Engineer: The target is an ASCH domain-containing protein from Actinomycetes.

Target sequence: MWPRIGALRTLALGTPGELRATLNTLVLAGVKTATAGRLAEYAEEGEELEQVGERLVLVDDNDALAGVVEITGVEVVRFGDVPWEFARAEGEGDRSIEEWRAGHSAYWARLGTPVDDDTPIVCLRLRLVSGGEGGVASGDLGT

Starting nanobody, numbered sequentially like the target: QVQLQESGGGLVQAGGSLRLSCAASGNTSNILLTGWYRQAPGKEREFVAAITTGGVASYADSVKGRFTISRDNAKNTVYLQMNSLKPEDTAVYYCASGGQKYWGQGTQVTVSS

Analyst: Every structure and binding outcome here is computed rather than measured.

Engineer: Does L33V, G98S and G99S together, written L33→V + G98→S + G99→S, raise, lower or preserve binding?

Analyst: It lowers predicted binding sharply. In the parent sequence, CDR1's L33 rests against target L39 and Y42 and makes a backbone hydrogen bond to E48. The CDR3 glycines only graze the target's G46–E48 loop. The mutant has no reliable pose, and no single mutation can be blamed.

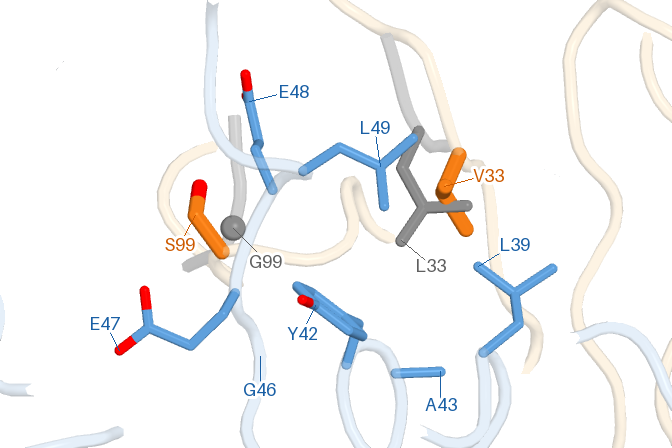
L33→V and G99→S near target L39, Y42 and G46–L49, with old side chains gray, new ones orange and target residues blue. Here and below, any dashes link polar atoms that lie close in one sampled model; only those that persist from model to model count as bonds in the text.

Engineer: With G98→S alone, is binding tightened or loosened?

Analyst: Loosened, going by the prediction. Glycine and serine both just brush target E48, so contacts don't explain it. The loop may need glycine's backbone freedom.

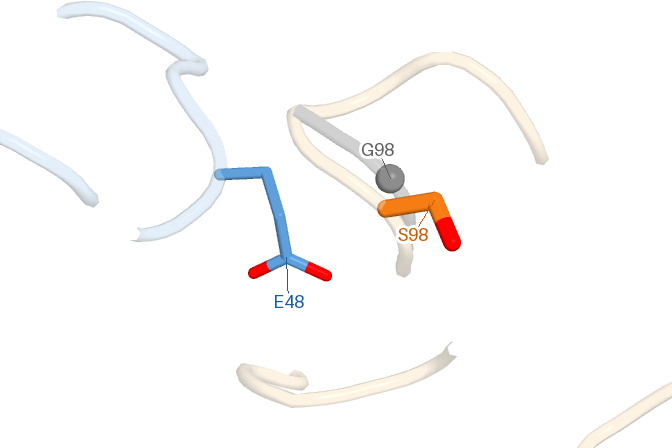
G98→S beside target E48.

Engineer: Does G99→Y make the association less stable?

Analyst: Yes, it is predicted to be much less stable. Binder G99 skims target G46, E47 and E48, whereas tyrosine yields no trustworthy pose. There may be little room for a side chain there.

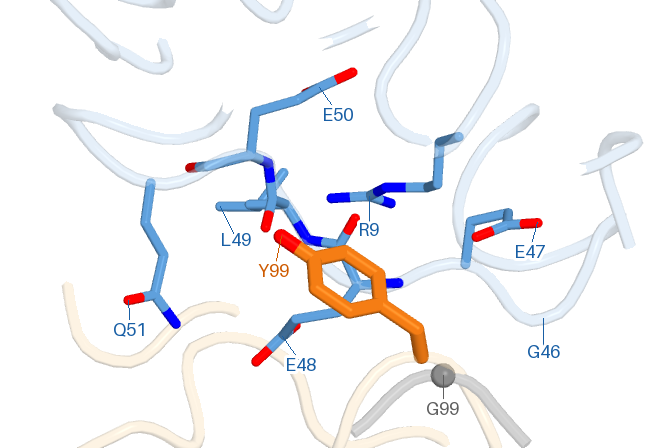
G99→Y laid onto the parent sequence's pose, near target R9 and G46–Q51.

Engineer: Is T52→V + G98→H + G99→K a poorer binder than the parent sequence?

Analyst: Yes, far poorer in the model. CDR2's T52 originally lies against target L39, but the mutant has no dependable pose. Lysine might seem suited to the target's acidic E47 and E48, yet this combination shows no benefit. Losing both glycines could obscure whatever valine does.

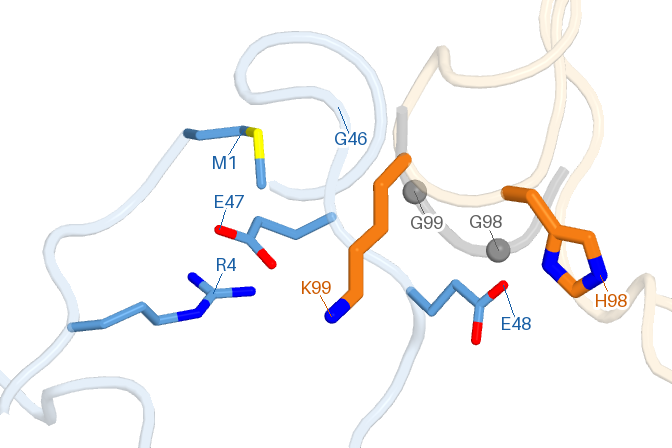
G98→H and G99→K near target M1, R4 and G46–E48.

Engineer: Characterise the outcome of L33→V + G98→E + G99→S.

Analyst: Predicted binding is severely impaired, again without a credible pose. Valine shortens the side chain that meets target L39 and Y42, while glutamate brings negative charge near target E48. Either could hurt, as could replacing binder G99.

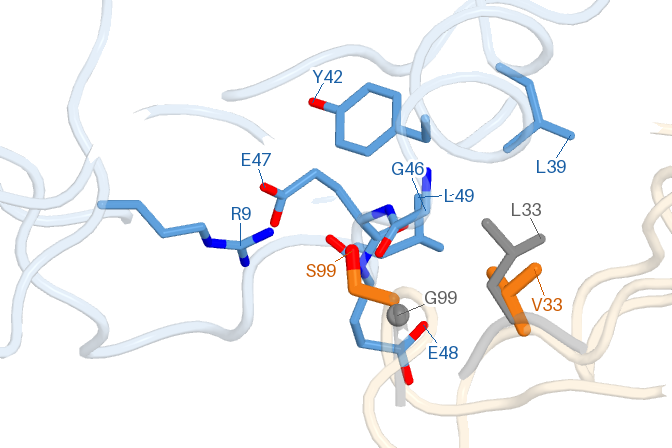
L33→V and G99→S laid onto the parent sequence's pose, near target L39, Y42 and G46–L49.

Engineer: What does A50→V + S58→N + G99→V do to binding?

Analyst: It lowers it greatly, by prediction. In the parent's CDR2, A50 grazes target A43, and S58 sits against L39 and A40. All three mutations add bulk and could crowd the interface, but the pose is too uncertain to say which does.

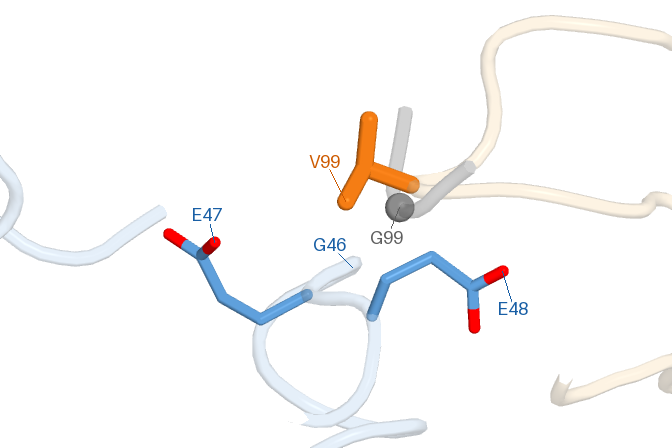
G99→V beside target G46, E47 and E48.

Engineer: Does I31→R tighten or loosen it?

Analyst: The model has it loosened considerably. Like isoleucine, arginine at this CDR1 position hardly reaches target E48, and no salt bridge appears. Neighbouring binder L32 loses its packing against target Q51, suggesting a shifted loop, though that may not explain the whole drop.

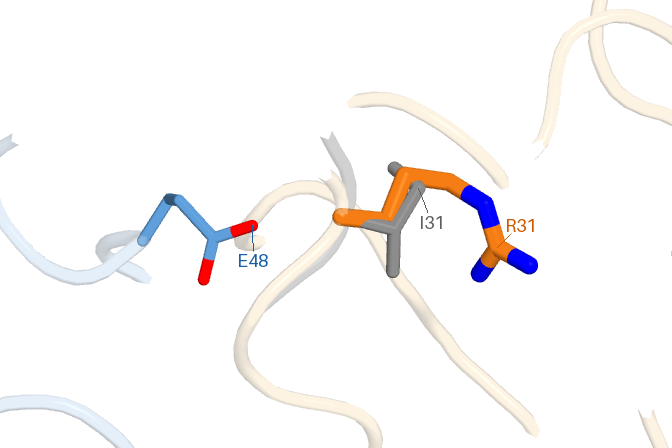
I31→R beside target E48.

Engineer: Is the complex less stable with V56→I + G98→N + G99→Y?

Analyst: Yes, computed stability falls steeply. CDR2's V56 originally meets target V76 and P120, and the mutant cannot be placed with confidence. G99→Y does comparable damage alone, so this says little about isoleucine.

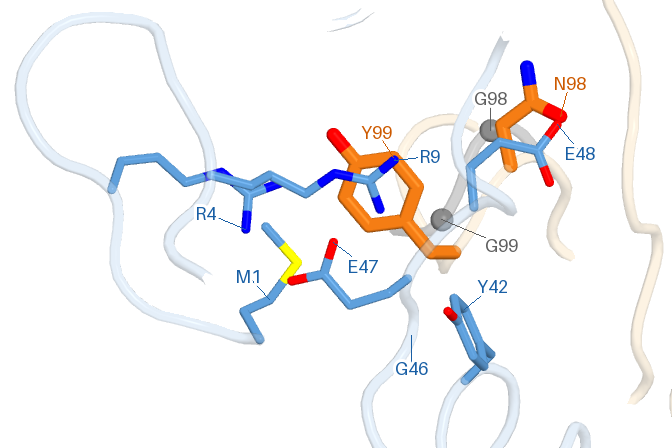
G98→N and G99→Y laid onto the parent sequence's pose, near target R9, Y42 and G46–E48.

Engineer: Does G98→E alone make a poorer binder?

Analyst: Yes, a much poorer one, as predicted. Contact with target E48 stays marginal, and the drop comes despite a new hydrogen bond from binder Q100 to the backbone of target A43. Repulsion from E48 may add to the cost of losing glycine.

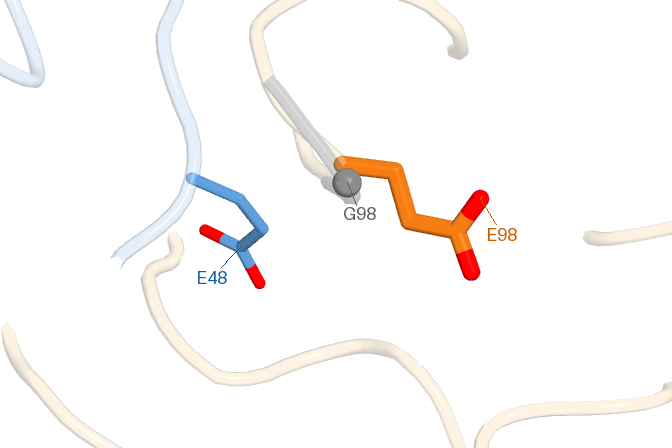
G98→E beside target E48.

Engineer: How would you characterise L32→N?

Analyst: Greatly improved predicted binding, and it becomes the parent sequence. CDR1's leucine packs against target E48, L49 and Q51. Asparagine keeps the backbone hydrogen bond to E48 but packs only against L49. Those contacts don't explain the gain, though a smaller polar residue may suit this largely polar loop better.

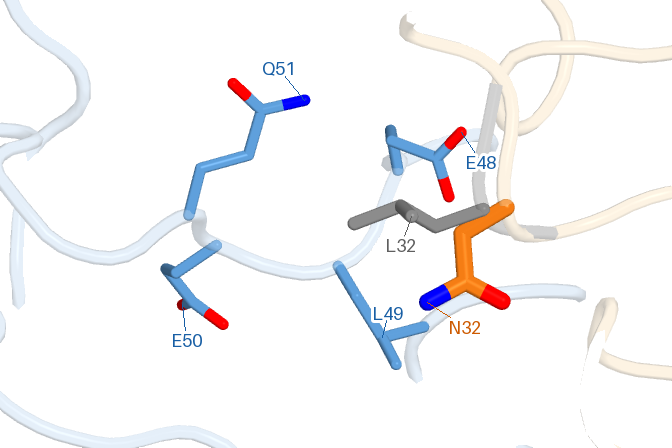
L32→N beside target E48, L49, E50 and Q51.

Engineer: Does Q100→T raise, lower or preserve binding?

Analyst: It raises modelled binding and is carried forward. In the current parent, CDR3's Q100 lies against target G46, with a hydrogen bond between their backbones. Threonine keeps both interactions and adds a hydrogen bond to G46's backbone, plausibly because its hydroxyl is held close to the main chain. Binder N30 also gains packing against target Q51.

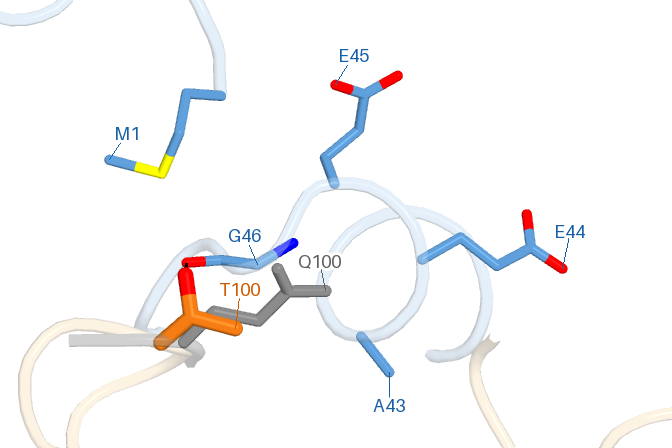
Q100→T near target M1 and A43–G46.

Engineer: Is binding tighter or looser with N30→G?

Analyst: Seemingly neither, in the prediction, so the parent sequence keeps N30. Glycine gives up the packing against target Q51 but retains the backbone hydrogen bond to it. This CDR1 side chain appears to contribute little.

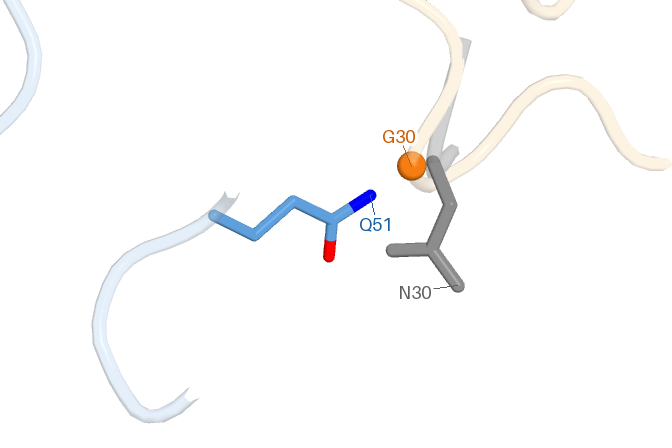
N30→G beside target Q51.

Engineer: Does L33→S destabilise the association?

Analyst: Yes, it is expected to be far less stable. In this parent, L33 nestles against target Y42, A43 and L49, with its backbone bonded to E48. Serine leaves no convincing pose. Being small and polar, it probably cannot fill that hydrophobic patch, which points to leucine as an anchor.

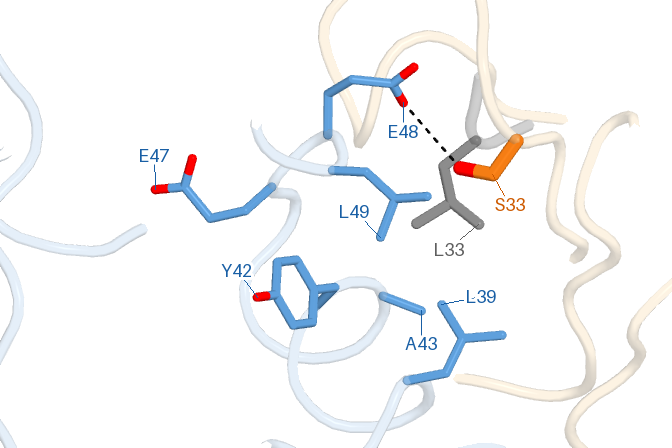
L33→S near target L39, Y42, A43 and E47–L49.

Engineer: Is T28→I + V56→F + S58→A a poorer binder than the parent sequence?

Analyst: No, it is a better predicted binder, and all three mutations are kept. CDR1 position 28 has no consistent target contact before or after. Phenylalanine retains valine's contacts with target V76 and P120 and also reaches V77. Alanine sits against target L39 and A40, as serine does. Both CDR2 changes plausibly suit these nonpolar surfaces, but no mutation can be credited individually.

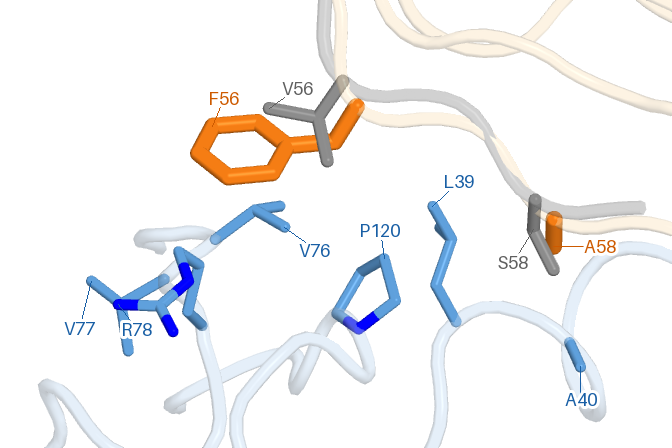
V56→F and S58→A near target L39, A40, V76–R78 and P120.

Engineer: What is the outcome of G98→N?

Analyst: Impaired binding, according to the model, so glycine stays. Binder G98 brushes target G46 and E48, and asparagine only E48. Binder N32 picks up packing against target L49, while L33 trades L49 for L39. The CDR3 change may be nudging the CDR1 anchor.

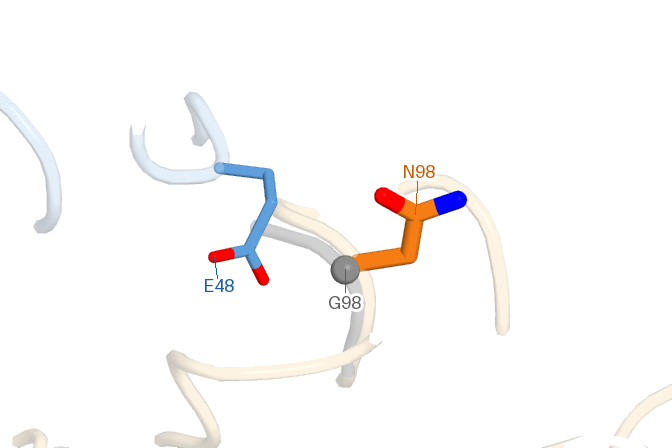
G98→N beside target E48.

Engineer: Which design is best overall?

Analyst: The one carrying T28→I + L32→N + V56→F + S58→A + Q100→T. Its interface is confidently modelled, and its predicted binding is far better than the starting nanobody's.

Final sequence: QVQLQESGGGLVQAGGSLRLSCAASGNISNINLTGWYRQAPGKEREFVAAITTGGFAAYADSVKGRFTISRDNAKNTVYLQMNSLKPEDTAVYYCASGGTKYWGQGTQVTVSS

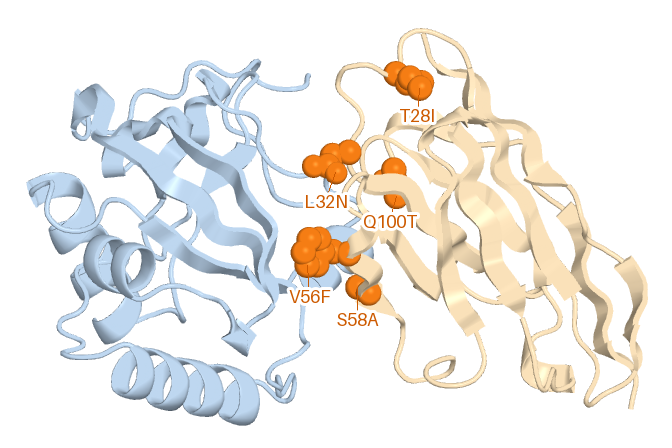
The whole final complex, with the target pale blue, the binder pale orange and side chains that differ from the start as orange spheres.

Engineer: What does this target want from a binder?

Analyst: The predictions favor hydrophobic packing on the target's L39–E44 helix, flanked by hydrogen bonds to its G46–Q51 loop. Binder L33 covers target Y42, A43 and L49, while T52 and A58 meet L39. In the binder's framework, F47 rests on target A43 and E44, and Y37 bonds to A43's backbone, though neither is varied here. Binder F56 covers target V76, V77 and P120, but is supported only in combination with I28 and A58.

Along the target's loop, the binder's backbone bonds to Q51 from position 30 and to E48 from positions 32 and 33. The predictions prefer a small polar asparagine at 32 and threonine at 100, which bonds to target G46, while the side chain at 30 seems dispensable.

They disfavor shrinking binder L33, placing arginine at 31, and replacing G98 or G99. Those glycines scarcely contact the target, yet every mutant lacking either has weaker predicted binding.